# Nanobody substitutions against an AraC-type domain

The target was an AraC-type arabinose-binding/dimerisation domain-containing protein from Betaproteobacteria, possibly just one domain of it.

Target sequence: MALSHAKSGDLVSINDVADALASNGSATLVRDDHIEIFRLVLNAGATMQEHSAAGAMTVQCLSGEVDFSCHGRTRTLRPGSLIYLNDAAPHALHSKQESILLVTLILHRK

Starting nanobody, numbered sequentially: DVQLVESGGGLVQPGGSLRLSCAASESILRRYGIAWYRQGPGEQRELVAVIYPPDWISYADSVKGRFTISRDNAKNMVYLLMSNLRPEDTAVYYCNRQNGTPWGQGTQVTVSS

Folding the sequences together gives this model.
């Protein structure tokens, strides 16, 4: 069961339209014992139900505009901004327009 | 190449329920966002639900609270459980990678009143 994720030292193109791996909507870019990295493509009006992850994470907006709710607050995430969440923090999202996010998940590994 | 294959469509009365199935390879399910789309008579294909790689889920407003997308990695399946069906849910339903091509045959859901 071979996975075609990036290996250590590989250059990963995040928003390159010519990168067939990254241009097919939402995808896992890196999957490793300590870290996972995802590109998420959200349609305008998309709402993600409250969820938590098994690790700390960052959520960076690469394009578009997303309302991000966590810890009883909602912040608007725009290009140039990122949100850090500690382990298992519940969070929800509402995409105000078509948006692209880079999500990095730091796993519970030693 | 293994394609995503839809099944489980049928004829159902308003208020009824139906579960659609999407078979896909393990490599597809582990890597990509998987979405259900539908195309009603004379309409453009529209996104219905997405399950993203970190198991984040989003729904179109028209189906929120009635449809549930889920994934069973042991069976290499993605499901769409449709409840409280309405005539306007009548469509051919497609499962695909988010923004992916090509499209499969789809599975017909008909909600007759």

All complexes were modelled, so structures and binding outcomes alike are predictions rather than measurements.

## CDR1 and the other binding loops

Y32F with R97N was predicted to make the binder far less potent than the starting design, the first incumbent. Binder Y32 had rested on target A27, while R97 had no consistent partner. The mutant could not be placed reliably, leaving the cause unclear.

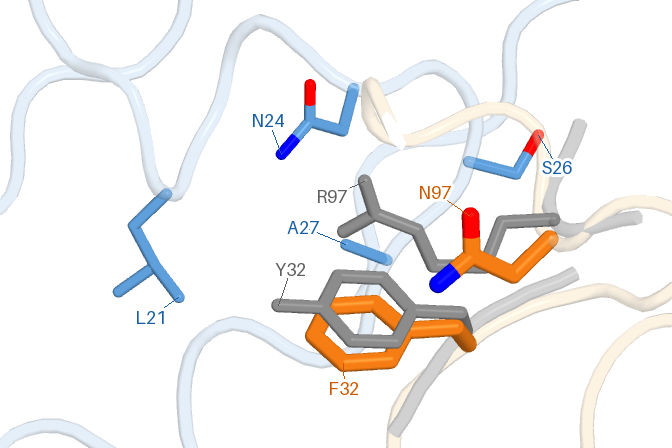
Y32F and R97N overlaid on the earlier pose near target L21, N24, S26 and A27, with old side chains gray, new ones orange and target residues blue. These views use one predicted model apiece and draw its polar contacts as dashes; only those that persist from model to model count as bonds in the text.

Assessed R30K, D55Y and Y59W; the mutant was predicted to fall far short of the incumbent. Binder K30 moved its backbone hydrogen bond from target R31 to T28. The new Y55 reached target H51 and A53, and W59 made a backbone hydrogen bond with target T47. Binder P53 and W56 lost contact with target F38 and V103, respectively, though W56 gained F38. These exchanges did not explain so large a drop.

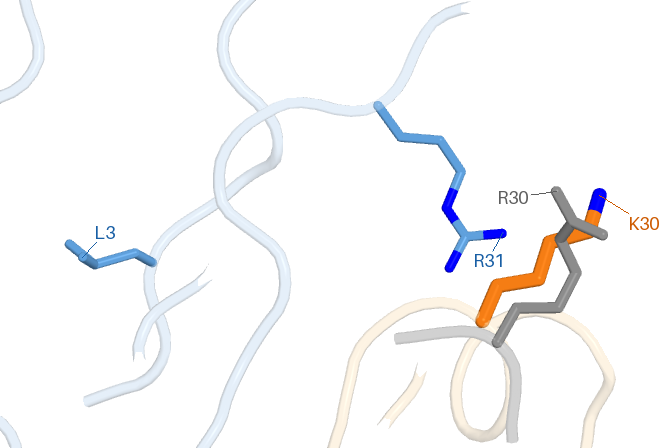
R30K beside target L3 and R31.

Logged R97S and N99W. Predicted affinity worsened sharply. Binder N99 had lain against target N24, and tryptophan may have been too bulky for that polar spot, but the model offered no dependable pose to check.

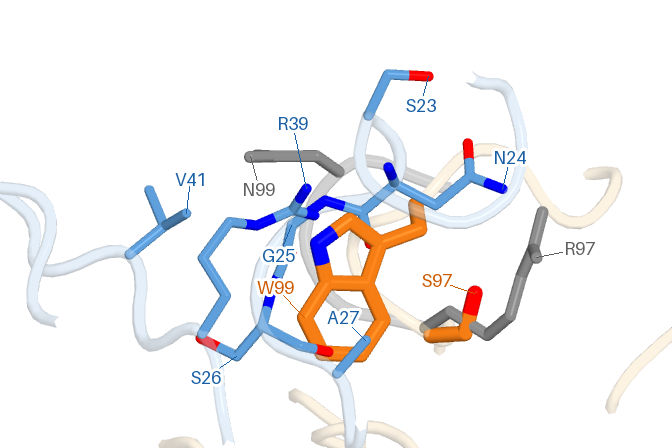
N99W and R97S overlaid on the earlier pose near target N24, G25 and S26.

R31I, Y52F and P53A together left the binder much weaker in prediction. Binder R31 had hydrogen-bonded to target S4 and T28, Y52 had touched target S26, L40, L42 and M48, and P53 had met target S26, A27 and F38. With all of them altered, the binding mode became uncertain.

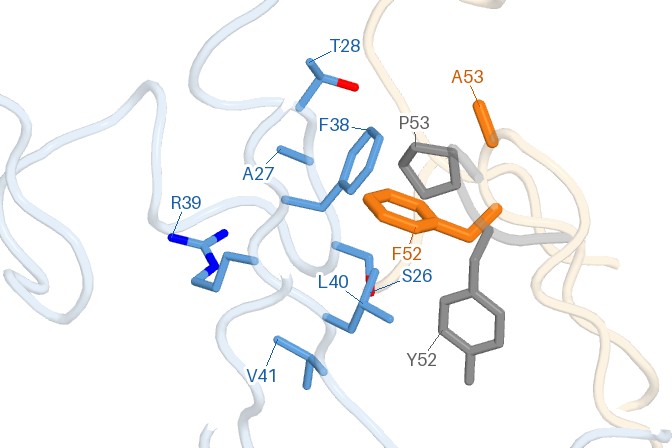
Y52F and P53A overlaid on the earlier pose near target S26, A27, F38 and L40.

## CDR2 and the target's strands

Assessed P54R and Y59F; the mutant outperformed the incumbent in the model and replaced it. Binder P54 had sat against target F38 and L40. Arginine kept F38, reached L105 and formed a salt bridge with target E36, its long stem and charged tip suiting a greasy patch with an acidic edge. Binder F59 only grazed target T47, much as tyrosine had. The arginine offered the more visible explanation, but neither substitution was tested alone.

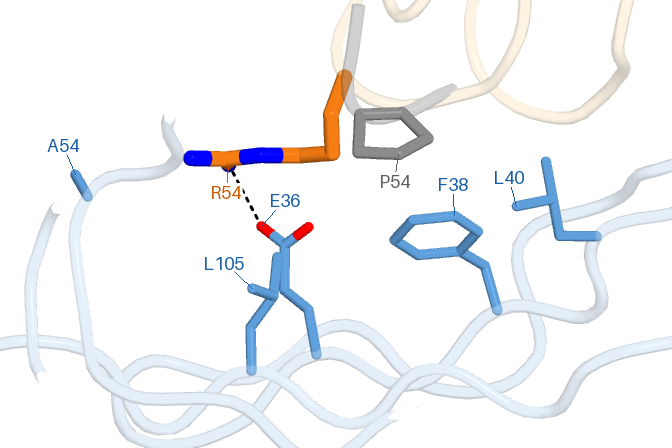
P54R among target E36, F38, L40 and L105.

Logged R54I and W56F. Computed affinity worsened. Binder I54 retained target F38 and L105 but could not pair with E36. The smaller ring of binder F56 kept target L40, M48, H51 and M57 and picked up H91, while losing F38 and V103. The lost charge, the reduced coverage or both may have mattered.

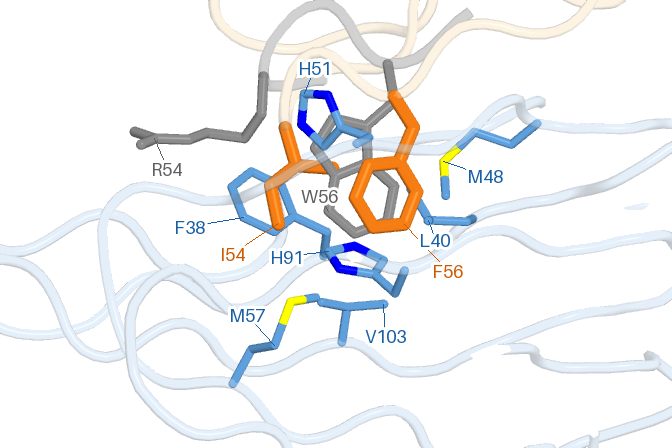
W56F and R54I near target F38, L40, M48, H51 and M57.

Y52W, N99W and G100T were expected to weaken binding greatly. Binder Y52 had fitted against target S26, L40, L42 and M48, where a larger ring might crowd, while G100 had no lasting contact. As with the earlier N99W mutant, no trustworthy complex emerged.

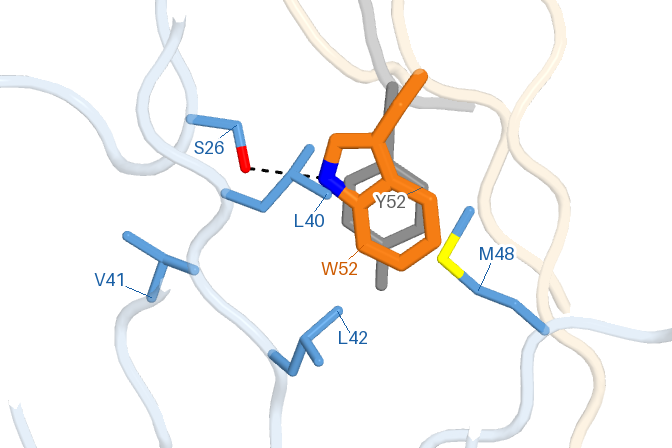
Y52W beside target S26, L40, V41, L42 and M48.

Assessed P53G, W56Y and S58A; predicted binding fell well below the incumbent's. Binder P53 had touched target A27 and F38, W56 had covered the largely hydrophobic patch around target L40 and M48, and S58 had skimmed target A46 and T47. A looser loop and smaller ring might explain why the mutant found no settled position.

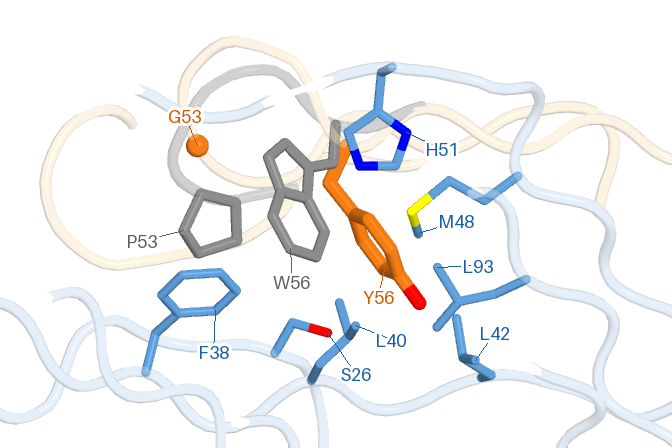
W56Y and P53G overlaid on the earlier pose near target F38, L40, M48 and H51.

## Around the target's N-terminal region

Logged Y32I and G33L. Modelled affinity dropped steeply. Binder Y32 had leaned on target L3 and A27, and G33 had made a backbone hydrogen bond with target S26. Such a close approach may leave little room for leucine, although the mutant's placement was too uncertain to tell.

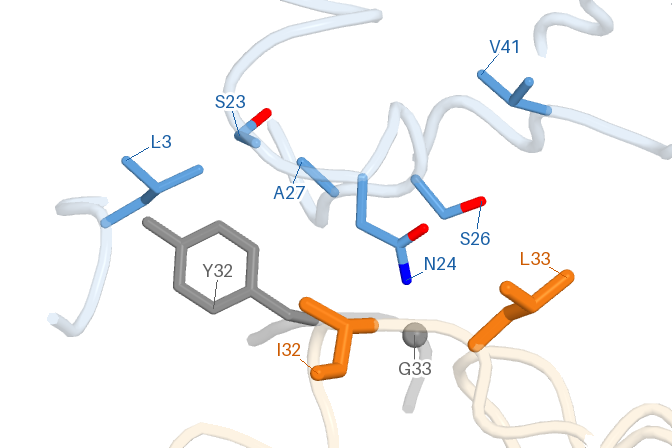
Y32I and G33L near target L3, N24, S26 and A27.

Y32N with R54S left predicted potency about level, and the incumbent stayed. Binder N32 gave up target L3 and A27 and merely brushed S23 and S26. Binder S54 kept target F38 but lost L105 and the E36 salt bridge. Neither that bridge nor the tyrosine ring therefore seemed essential here, which cast some suspicion on W56F in the earlier R54I mutant.

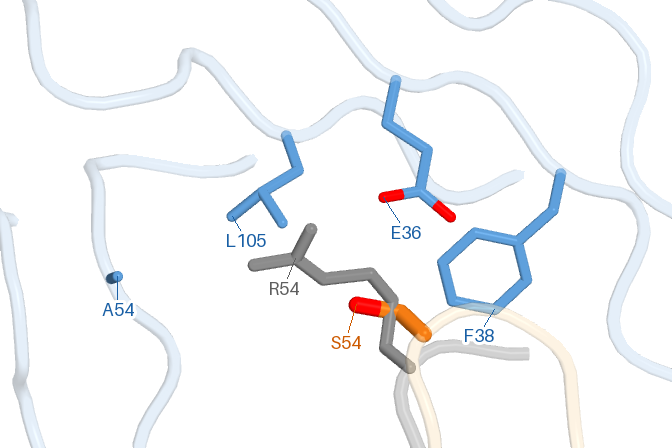
R54S near target E36, F38 and L105.

Assessed S27Y and R97Y; the mutant was predicted to perform like the incumbent and was not kept. Binder S27 had touched target A2, whereas Y27 lay on target L3 and hydrogen-bonded to its backbone. Binder Y97 settled on target L21 and A22, where arginine had only skimmed L21 and S23. Extra contact with these loop residues brought no evident benefit.

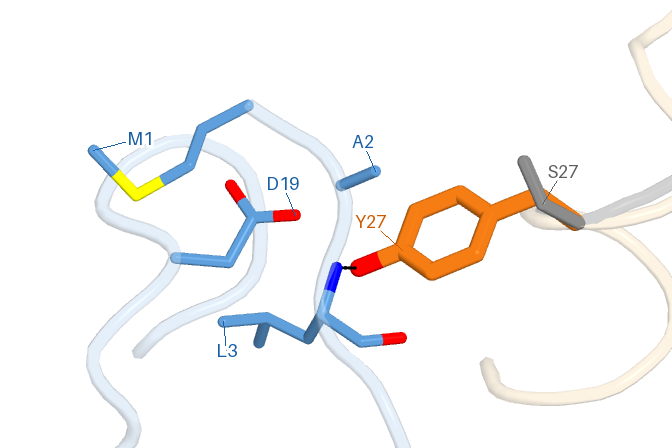
S27Y beside target M1, A2, L3 and D19.

## CDR2 and target residues 42–48

Logged G33S, I57T and S58L. Predicted affinity improved, and this mutant became the incumbent. Where serine had scarcely reached the target, binder L58 nestled against target L42, A46, T47 and M48, a good chemical match for leucine. Binder Y52 gained a hydrogen bond to the backbone of target V41, and binder D61 paired backbones with target G45.

Binder T57 stayed as peripheral as isoleucine had been. Binder S33 lost glycine's backbone bond to target S26, and binder R31 let go of target L3, S4 and T28. The interface appeared to shift toward CDR2, with leucine a plausible but unisolated cause.

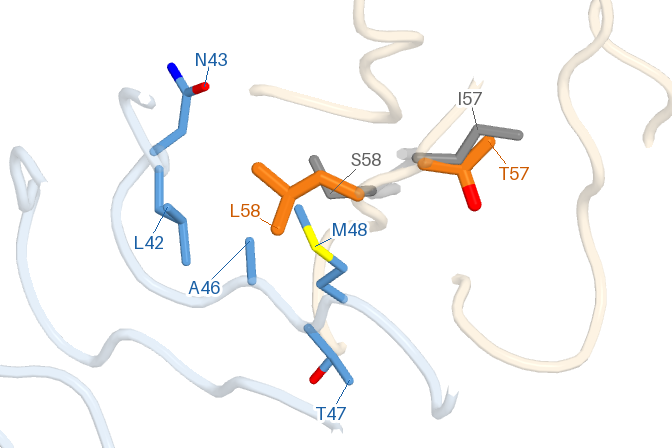
S58L and I57T beside target L42, A46, T47 and M48.

L58P with R97K made the binder far less potent in prediction, with no credible pose. Binder L58 had covered target L42, A46, T47 and M48, and R97 had by now hydrogen-bonded to the backbone of target L21. Proline could have distorted the backbone next to binder F59, which paired with target T47, and lysine might not have reproduced arginine's bond.

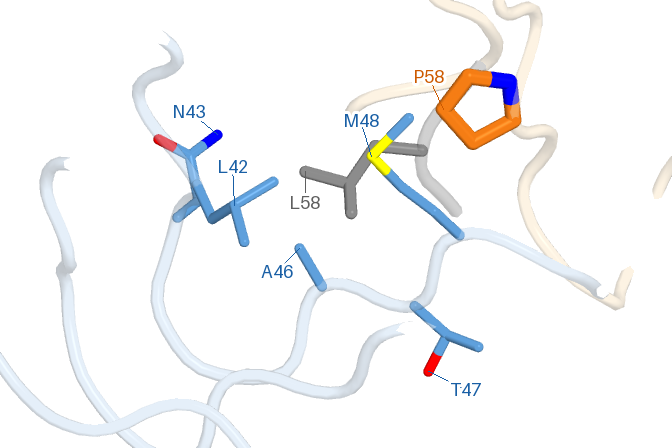
L58P beside target L42, A46, T47 and M48.

Assessed Y32V, L58Y and F59H; the mutant underperformed the incumbent by a wide predicted margin, and its pose moved. Binder Y32 had hydrogen-bonded to target D19 and touched L21 and A22, whereas valine met only L3. Binder Y58 lost target L42 and M48, and H59 lost the backbone pairing with target T47. The bonds from binder Y52 and D61 to target V41 and G45 also vanished, and CDR1's regained backbone bonds evidently did not compensate.

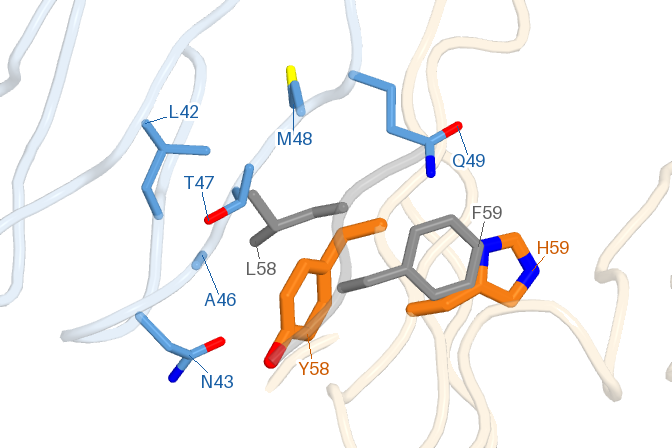
L58Y and F59H near target L42, A46, T47, M48 and Q49.

Logged Y52S and R54G. Expected affinity worsened greatly, and the complex was poorly defined. Serine could hardly replace binder Y52's coverage of target S26, L40 and M48 or its reach to V41. Glycine removed the side chain that had met target E36 and F38. Because R54S had been tolerated earlier, losing Y52 seemed the likelier cause, though glycine might also have loosened the loop.

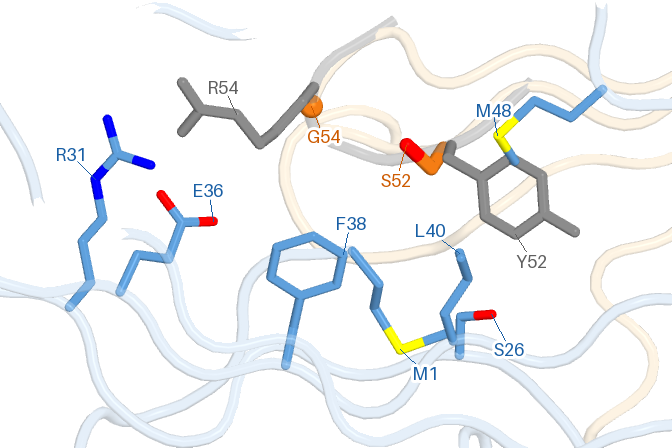
Y52S and R54G overlaid on the earlier pose near target S26, E36, F38, L40 and M48.

Y32F with L58I was predicted to reduce potency severely. Binder F32, lacking the hydroxyl, lost the bond to target D19 and lay against target L3, A22 and A27. Binder I58 kept target A46, T47 and M48 but missed L42, and the backbone bonds from binder F59 and D61 to target T47 and G45 disappeared. Isoleucine branches nearer the backbone and may have fitted less well, but Y32F could equally have contributed.

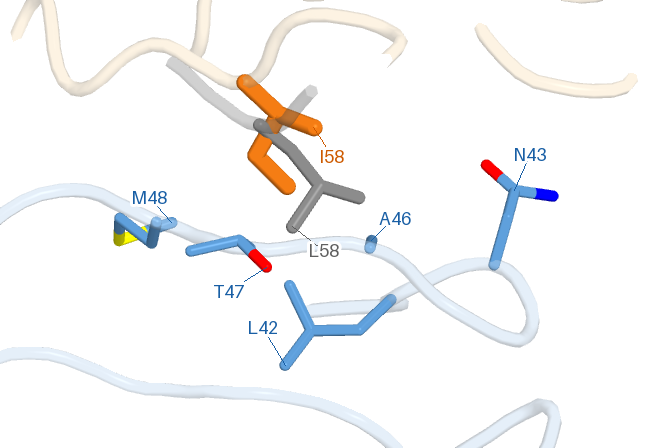
L58I beside target L42, A46, T47 and M48.

## The interface as a whole

The best design carried G33S, P54R, I57T, S58L and Y59F. It had a confidently modelled interface and was predicted to bind better than the start.

Final sequence: DVQLVESGGGLVQPGGSLRLSCAASESILRRYSIAWYRQGPGEQRELVAVIYPRDWTLFADSVKGRFTISRDNAKNMVYLLMSNLRPEDTAVYYCNRQNGTPWGQGTQVTVSS

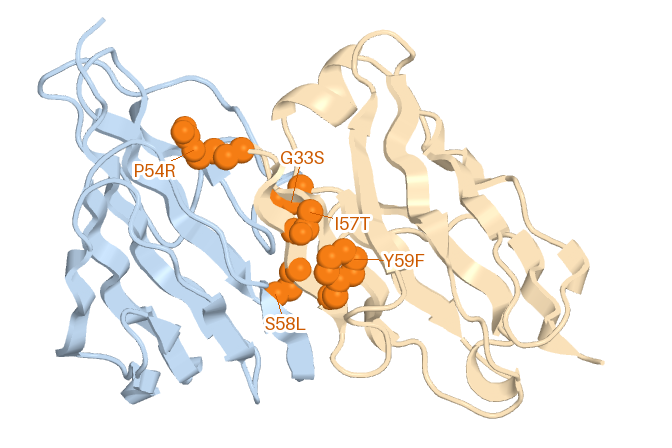
The final complex, with the target pale blue, the binder pale orange and side chains that differ from the start as orange spheres.

The predictions favored a hydrophobic core in CDR2: binder Y52 over target L40 and M48 with a hydrogen bond to V41, the broad W56 ring across target F38, L40, M48 and H51, and L58 reaching target L42 and M48. Beside this core, binder F59 and D61 paired backbones with target T47 and G45.

Polar side chains suited the rim. Binder Y32 bonded to target D19, K64 to target T47, R97 to target L21, Q98 to target S26, V41 and N43, and N99 to target N24, N43 and E98. Arginine at binder position 54 complemented target E36, although serine was tolerated in one combination.

The predictions disfavored mutants that replaced binder Y52, P53 or W56, put tryptophan at 99, placed a purely hydrophobic residue at 32, or exchanged L58 for proline, tyrosine or isoleucine. Each such substitution came with others, so these remain cautions drawn from combinations. Overall, the models favored keeping the CDR2 core and its neighbouring backbone bonds over adding contacts at the periphery.